# Antibody recognition of the hydrolase Caur_2542

The target is the UPF0173 metal-dependent hydrolase Caur_2542 from Chloroflexus aurantiacus.

Target sequence: MATLGRNVTITLIGHGTFHLTTPEGRNILIDAWVDGNPVCPEPWKARVRENLAAIFVTHGHFDHIADLVDLARETGATVVCQYDMVPYLEGEGIPAAQLVGFNKGGTVTVADVRATMTTAHHSSTIYENGQIINLGTAAGYVLRFSNGFTVYHTGDTCVTMDMQIIGELYRPDLVILPIGDHFTMDPRQAAYALKLIGAKYAIPEHYGTFPILTGTPEALIEHCREFGVTTEVIALKPGESVS

Starting antibody Fv: VH: EVQLVQSGAEVKKPGESLRISCKGSGYSFTDYYMHWVRQAPGQGLEWMGGINPSGGSTGYNQKFQGRVTISADKSISTAYLQWSSLKASDTAMYYCAKLGYDFRGPFYFDYWGQGTLVTVSS VL: AIQLTQSPSSLSASVGDRVTITCSATQKVRWMHWYLQKPGQSPQLLIYLGSNRATGVPDRFSGSGSGTDFTLKISRVEAEDVGVYYCMQAWRYPYTFGQGTKVEIK

A model of the two together, with the target as the first chain:
Amino acid sequence: MATLGRNVTITLIGHGTFHLTTPEGRNILIDAWVDGNPVCPEPWKARVRENLAAIFVTHGHFDHIADLVDLARETGATVVCQYDMVPYLEGEGIPAAQLVGFNKGGTVTVADVRATMTTAHHSSTIYENGQIINLGTAAGYVLRFSNGFTVYHTGDTCVTMDMQIIGELYRPDLVILPIGDHFTMDPRQAAYALKLIGAKYAIPEHYGTFPILTGTPEALIEHCREFGVTTEVIALKPGESVS
Amino acid sequence: EVQLVQSGAEVKKPGESLRISCKGSGYSFTDYYMHWVRQAPGQGLEWMGGINPSGGSTGYNQKFQGRVTISADKSISTAYLQWSSLKASDTAMYYCAKLGYDFRGPFYFDYWGQGTLVTVSS
Amino acid sequence: AIQLTQSPSSLSASVGDRVTITCSATQKVRWMHWYLQKPGQSPQLLIYLGSNRATGVPDRFSGSGSGTDFTLKISRVEAEDVGVYYCMQAWRYPYTFGQGTKVEIK
């Protein structure tokens, strides 16, 4: 298991939901599919709620926000999301004081994290009461911690040349990116994304949770060799951490 | 046409082992979870657990954890429910059910097998 | 576990009647699913994700509701609608079914 050595702990909760402990000891969540998530370990259902400072939301699909409203109300955590999600989430019962909405290219500071919202090429809708509700466009995040450690979470996306620009501007140390195929990049596309980004580490996500998501970390590693990508792949199991 | 065809009825004694099967056809077997649901005589439906047939990972209702084993052989598109030691209380109808999902959301049983009656009596 | 309670537990209807079945959950669920088990048959999907009819299900069946309270309606019941109706949630583990509503046609 690789060691980051930068006082950041990253835990895969399951699918696309991640728990991070920052260098200053603050707990944050990226996305919020926990209680109904078929791969989330039972102990982590309680642990994600402990001293939760913030939840960063990539987009509005059910497999990313199913527990968002409950978690936000239970914990008081700040919810950070694309601006057009704010009215929907307020209507669902998240207090306005907990909501921080912004948009692509903007930067906000929440807890000890400077977060810049990036592009992601994916839909962002929710089905409710017979209607498809548009929740704006999908997003990724560059998270810059107080000690300079930088994580790029791509969100759900295809591979895109924007990733090269993001890599050059922010020089992320670690990338979290989907490899599951079908709804997102497959492993070969994700290996190419790592080539564009140039990070030291990568954590694959969004695979195996639904059987149709057939991508694997092994295939990602194989294609990294194909493209001469030296990024170290850290394949976490649900509940597993790297720090 | 999606079909789930289960193995035939079984009559067993307490303490015996048993494996029943469910063969899926008319869809990509490895693209969908397969679940098992039981119905005791005169009773309602009770979810037991399921399997991702692509990688073999399983999830169980805590009530049945350690009592049954769910498995699959993707080469023949078949899921299994297995007991190492049957009890009289295992007498029930057992259904396999395919877990569906679409663009609106997941997790409903869209197709069911015909059922396998298991009778456990001394 | 989220418990689902159906009402009524049984009913007897004449062909052409309106039938209403309710399902109450002990906790909020996003979607309710409904199944029909005809006499001697396996369950079959009727309504999924709250209001969507499964393939081949007639438009006399409709589902509605949100939060903890959900409803299945049959606008004009037919003889073939006899059986036990179950609501089901898969929002949180363990997946659970209501106790069933037996519908008889007189």

Every structure here is computed, and every effect on binding is a judgment drawn from how a structure prediction model rates the interface, not a measurement.

## H:Y33F

The first variant carries H:Y33F in CDR-H1 (H: and L: mark the antibody's heavy and light chains, each numbered sequentially, and target residues have no prefix). Predicted binding is about the same, so the starting design remains the template, the design on which the next variant is built.

H:Y33 rests against P211 and hydrogen-bonds to the backbone of T209. Phenylalanine lacks the hydroxyl for that bond, but its ring stays on P211 and also meets F210. Added nonpolar contact may offset the lost bond, although CDR-H3 changes some partners too.

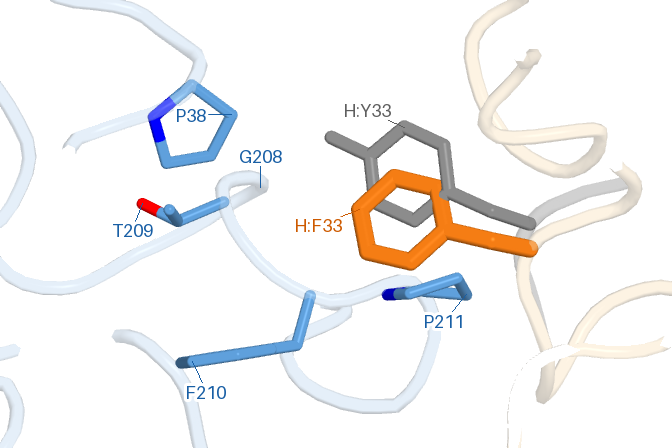
H:Y33F with P38, G208, T209, F210 and P211, showing the old side chain in gray, the new one in orange and target residues in blue. These views use one predicted model apiece and draw its polar contacts as dashes; the discussion ignores those that don't recur across predictions.

## H:D31V, L:R30A and L:Y93M

This variant combines H:D31V, L:R30A and L:Y93M. It comes out behind in the prediction and is set aside.

H:V31 and L:M93 keep their predecessors' partners, I212 and P38 respectively. Alanine at L:30, however, gives up a salt bridge to E128 and finds no substitute. L:W31 also leaves F62, and L:N52 loses its hydrogen bond to Y127. A looser light chain plausibly outweighs the contacts gained by the heavy chain, but no single replacement can be blamed.

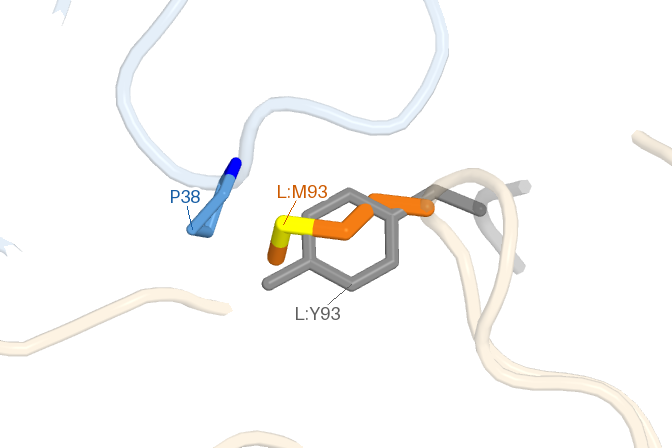
L:Y93M beside target residue P38.

## H:K98R, H:L99F and L:R30K

With H:K98R, H:L99F and L:R30K together, predicted binding is stronger, and the variant becomes the template.

Neither heavy-chain position holds a steady contact with the target, before or after. At L:30, the arginine's salt bridge to E128 gives way to a lysine lying against A66, so that bridge appears dispensable. Elsewhere, H:Y33 settles against T209 and H:F103 reaches Y127. The replacements at the base of CDR-H3 may help by positioning the loop, though their effect cannot be separated from that of the lysine.

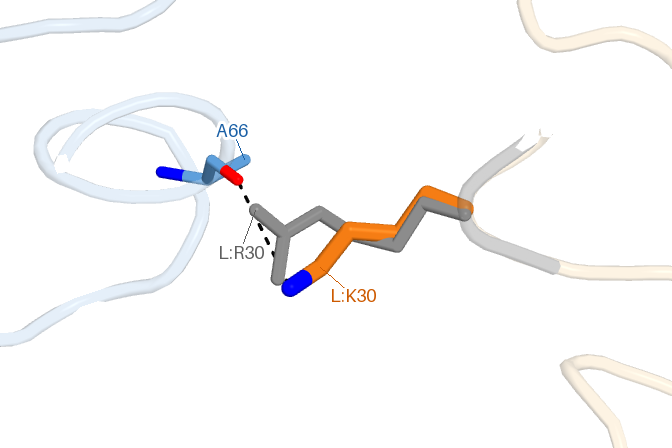
L:R30K near A66, with the old binder laid onto the new pose.

## H:S54F, H:R104I, H:P106Y, H:F107L and L:Y93F

Here H:S54F and L:Y93F accompany the CDR-H3 replacements H:R104I, H:P106Y and H:F107L. The predicted effect is negative, and the template stands.

In the template, H:P106 lies against F62 and F210, while H:F107 spans W33, P38 and F210. In the variant's shifted pose, H:Y106 meets F210, P211 and I212, hydrogen-bonding to the I212 backbone, but H:L107 reaches only F62. H:I104 adds F62 to the existing Y127 contact, and H:F54 and L:F93 firm up marginal contacts with T214 and P38 respectively. L:W91 loses G36 and D67.

The new contacts may fail to repay the removal of an aromatic ring from a site lined by aromatic residues and proline. With so many simultaneous changes, that reading is tentative.

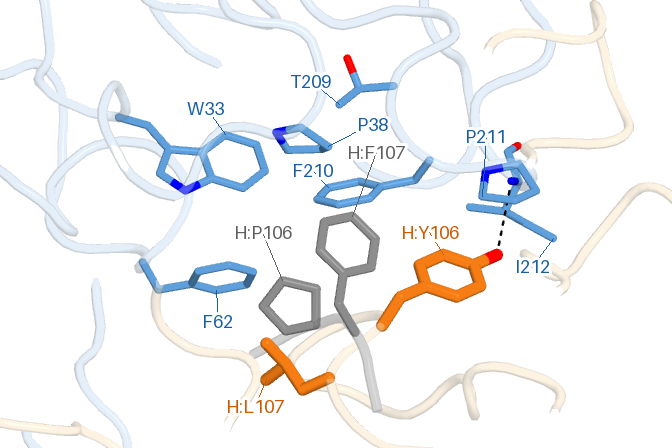
H:P106Y and H:F107L with W33, P38, F62 and the stretch from T209 to I212.

## H:S57E, H:G59K, H:F99L, L:W31Y and L:Y95W

The replacements are H:S57E, H:G59K, L:W31Y, L:Y95W and the reversion H:F99L. The variant comes out slightly ahead in the prediction and is adopted as the template.

The pose shifts. Where L:W31 leaned on F62, L:Y31 lies against Y127 and hydrogen-bonds to its backbone. L:K30 gains a hydrogen bond to Y88 and a salt bridge to E128, and L:R92 pairs with D67. Positions H:57 and H:99 stay out of steady contact, and L:95 loses its glancing touch on P38.

The light chain's polar gains may be partly cancelled by H:K59 approaching the like-charged K45 and by lost contacts, including that of H:F103 with Y127.

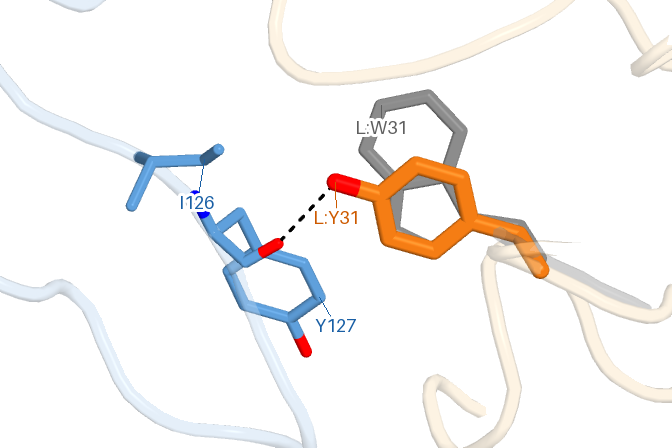
L:W31Y with I126 and Y127, the old binder superimposed on the new pose.

## H:S54Y and L:Y31W

Pairing H:S54Y with L:Y31W leaves predicted binding essentially unchanged, and the template is retained.

H:Y54 reaches T214, which the serine did not hold. Tryptophan at L:31 returns to F62 at the expense of the Y127 contact and hydrogen bond. As the pose moves, H:K59 escapes K45, but H:F107 leaves W33 and H:N52 loses its hydrogen bond to the G208 backbone. Gains and losses appear to balance.

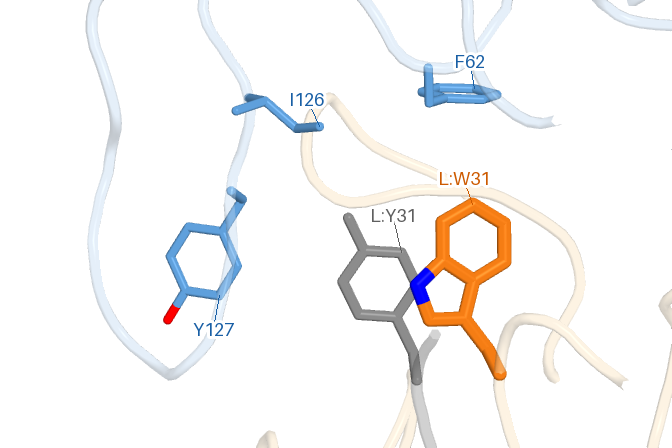
L:Y31W with F62, I126 and Y127.

## H:S54Y

Made alone, H:S54Y has a neutral predicted effect, so the template does not change.

The larger side chain again spans the gap to T214. H:K59 gains a salt bridge to E42, while L:R92 loses one to D35. Reaching T214 seems insufficient by itself to improve this template.

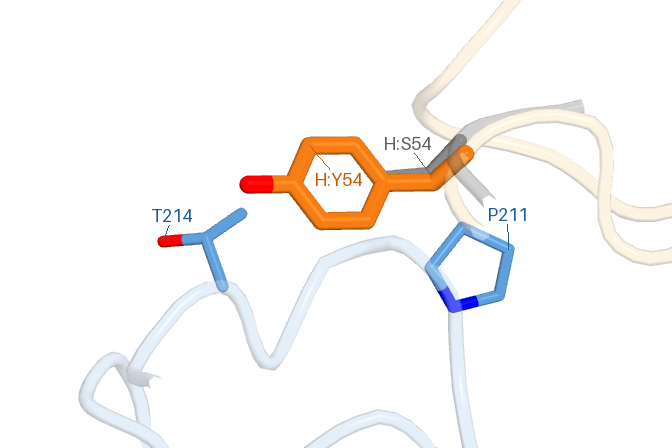
H:S54Y beside P211 and T214.

## H:S28T and H:G55S

The variant bearing H:S28T and H:G55S comes out level in the prediction and is not carried forward.

Neither position engages the target steadily in either form, yet the pose shifts. H:F103 finds Y127, L:K28 forms a salt bridge to D70, and H:K59 moves away from K45. The possible price is the loss of the hydrogen bond from H:N52 to G208 and of the contact between H:Y101 and I212.

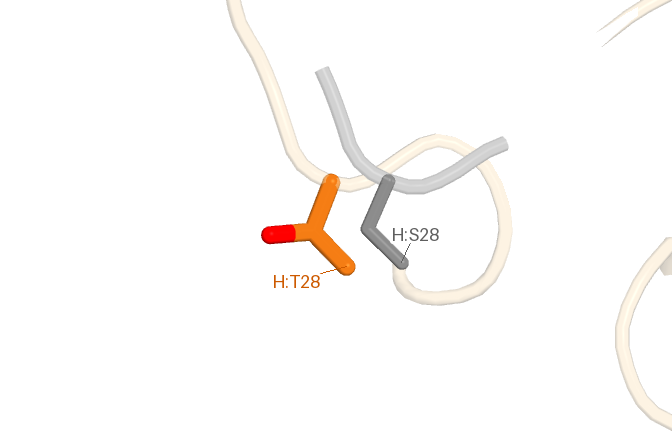
H:S28T, with no target residue close enough to draw.

## L:Y31L and L:W91Y

When L:Y31L is combined with L:W91Y, predicted binding is weaker. The template keeps its residues.

Leucine at L:31 still touches Y127, but its side chain cannot make the backbone hydrogen bond. The smaller ring at L:91 trades A66 for F62. L:K30 also loses E128, and H:N52 releases G208 and P211, despite gains by H:K59 and H:Y101. An earlier variant with L:Y31W lost the same Y127 bond without a net penalty, so reduced aromatic surface is a likelier explanation, though neither replacement is isolated.

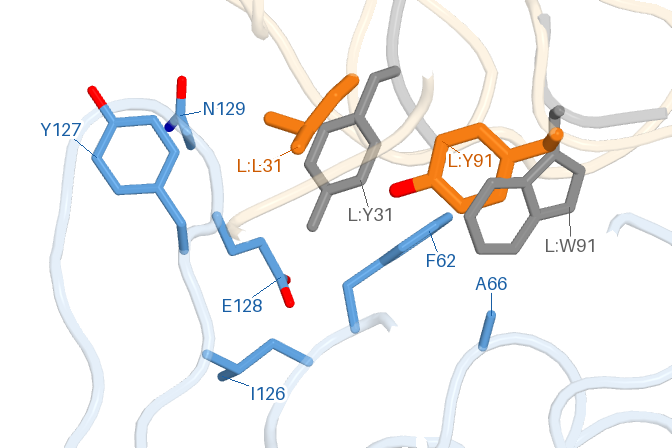
L:Y31L and L:W91Y with F62, A66 and the stretch from I126 to N129.

## H:S54Y, H:G55S and L:W95Y

This variant joins H:S54Y and H:G55S to the reversion L:W95Y. The predicted effect is positive, and all three enter the template.

H:Y54 gains T214, whereas H:55 and L:95 have no lasting target partner before or after. In the shifted pose, H:F103 meets Y127, L:K28 pairs with D70, and L:K30 hydrogen-bonds to the A66 backbone. H:K59 leaves K45, while H:N52 loses its bond to G208 and H:Y101 leaves I212.

H:S54Y alone was neutral, as was H:G55S alongside H:S28T, which produced many of the same rearrangements. The benefit may therefore arise from the combination or from the smaller ring at L:95. The contacts do not settle which.

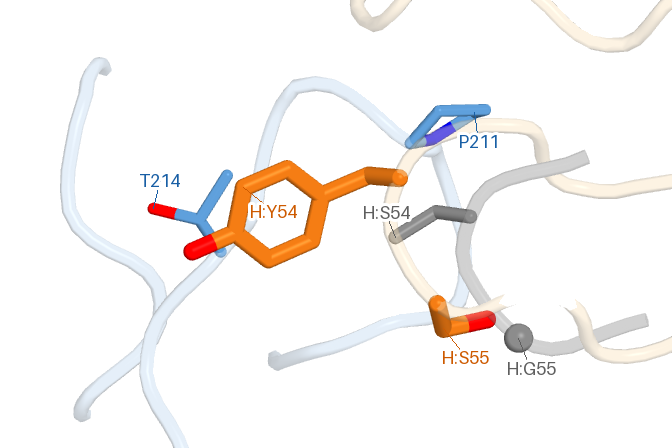
H:S54Y and H:G55S near P211 and T214.

## H:S28T and H:E57D

The conservative replacements H:S28T and H:E57D make no appreciable difference to predicted binding, and neither is kept.

Both positions remain without a steady target partner, which may explain their tolerance. Elsewhere, H:F103 picks up I132 and L:W91 lets go of D67.

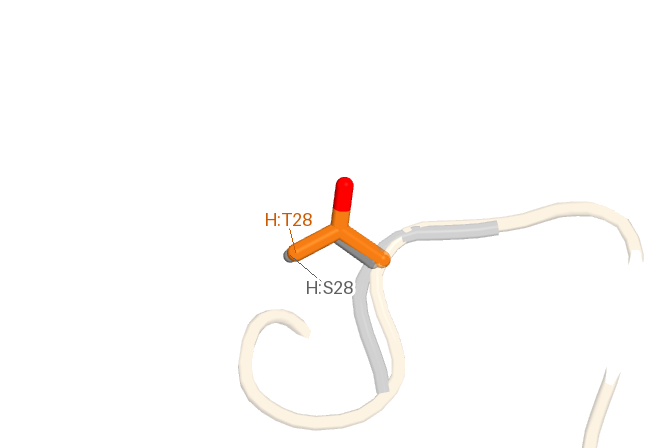
The H:S28T site, where no target residue is near enough to be shown.

## H:S28T and L:Y31W

With H:S28T and L:Y31W, the variant ties with the template in the prediction and does not replace it.

H:28 again makes no steady contact. In this template L:Y31 no longer holds Y127, and tryptophan only grazes F62, so little seems to be at stake. New contacts elsewhere, including a hydrogen bond from H:Y33 to the G208 backbone, bring no evident advantage.

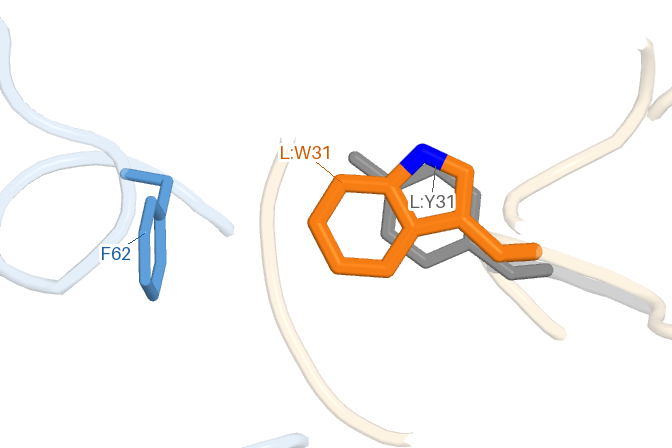
L:Y31W beside F62.

## H:Y32S and L:Y31F

For H:Y32S together with L:Y31F, the predicted effect is negligible, and the template stays.

H:32 merely brushes P211 as either tyrosine or serine. L:F31 rests on F62, where the tyrosine had no firm partner. L:W91 gains F62 but loses D67, and L:R92 adds a hydrogen bond to the D35 backbone. Extra contact with F62 apparently does not guarantee a gain.

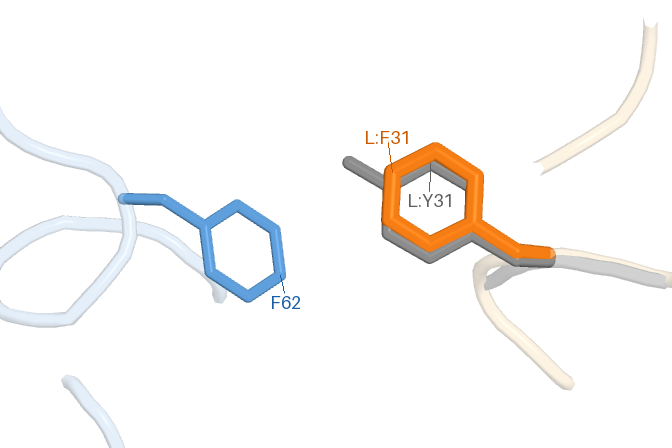
L:Y31F beside F62.

## H:E57D

On its own, H:E57D leaves predicted binding about where it was and is not adopted.

The shorter side chain keeps the negative charge, and neither form engages the target steadily. L:R92 loses its salt bridge to E42 and touches D35, L:W91 leaves D67, and L:K28 nears the like-charged R73. That these changes carry no clear cost suggests some latitude in this charged region.

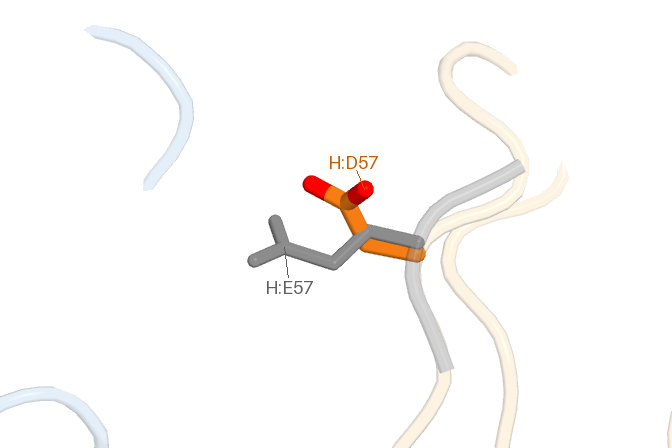
H:E57D, with no target residue within drawing range.

## The resulting design

The best design overall is the template established by H:S54Y, H:G55S and L:W95Y. It differs from the start by H:S54Y, H:G55S, H:S57E, H:G59K, H:K98R, L:R30K and L:W31Y. It comes out far ahead of the start in the prediction, and its interface is modelled with confidence.

Final sequence: VH: EVQLVQSGAEVKKPGESLRISCKGSGYSFTDYYMHWVRQAPGQGLEWMGGINPYSGETKYNQKFQGRVTISADKSISTAYLQWSSLKASDTAMYYCARLGYDFRGPFYFDYWGQGTLVTVSS VL: AIQLTQSPSSLSASVGDRVTITCSATQKVKYMHWYLQKPGQSPQLLIYLGSNRATGVPDRFSGSGSGTDFTLKISRVEAEDVGVYYCMQAWRYPYTFGQGTKVEIK

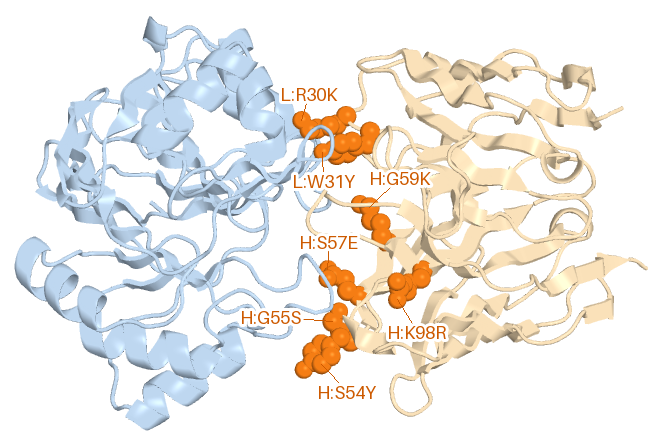
The whole final complex, with the target in pale blue, the binder in pale orange and side chains that differ from the start as orange spheres.

## What the target wants from a binder

The predictions favor a heavy chain that covers the target loop from T209 to T214, largely with rings. H:Y33, H:N52 and H:P53 gather around P211, H:Y101 meets F210, H:D31 meets I212, and H:Y54 reaches T214. At H:33, phenylalanine does about as well as tyrosine in the starting design. H:P106 and H:F107 cover the nonpolar patch of W33, P38, F62 and F210, while H:F103 and H:R104 lie against Y127.

On the light chain, the favored design brings positive charges to a partly acidic surface: L:K28 pairs with D70, L:R92 with E42, and L:K30 bonds to the A66 backbone. Individual salt bridges come and go, so the general charge match may matter more than any one pair. The broad ring of L:W91 covers D35, G36 and D67, and L:Y93 rests on P38. L:31 accepts tyrosine, tryptophan or phenylalanine, and conservative changes at H:28 and H:57 offer nothing evident.

The predictions disfavor the combinations that rebuild H:104, H:106 and H:107 together, cut L:30 to alanine while removing the L:93 ring, or place leucine at L:31 while shrinking L:W91. These cautions apply to groups of replacements, as do all the predicted gains, so a new contact is best judged by what happens to the whole interface around it.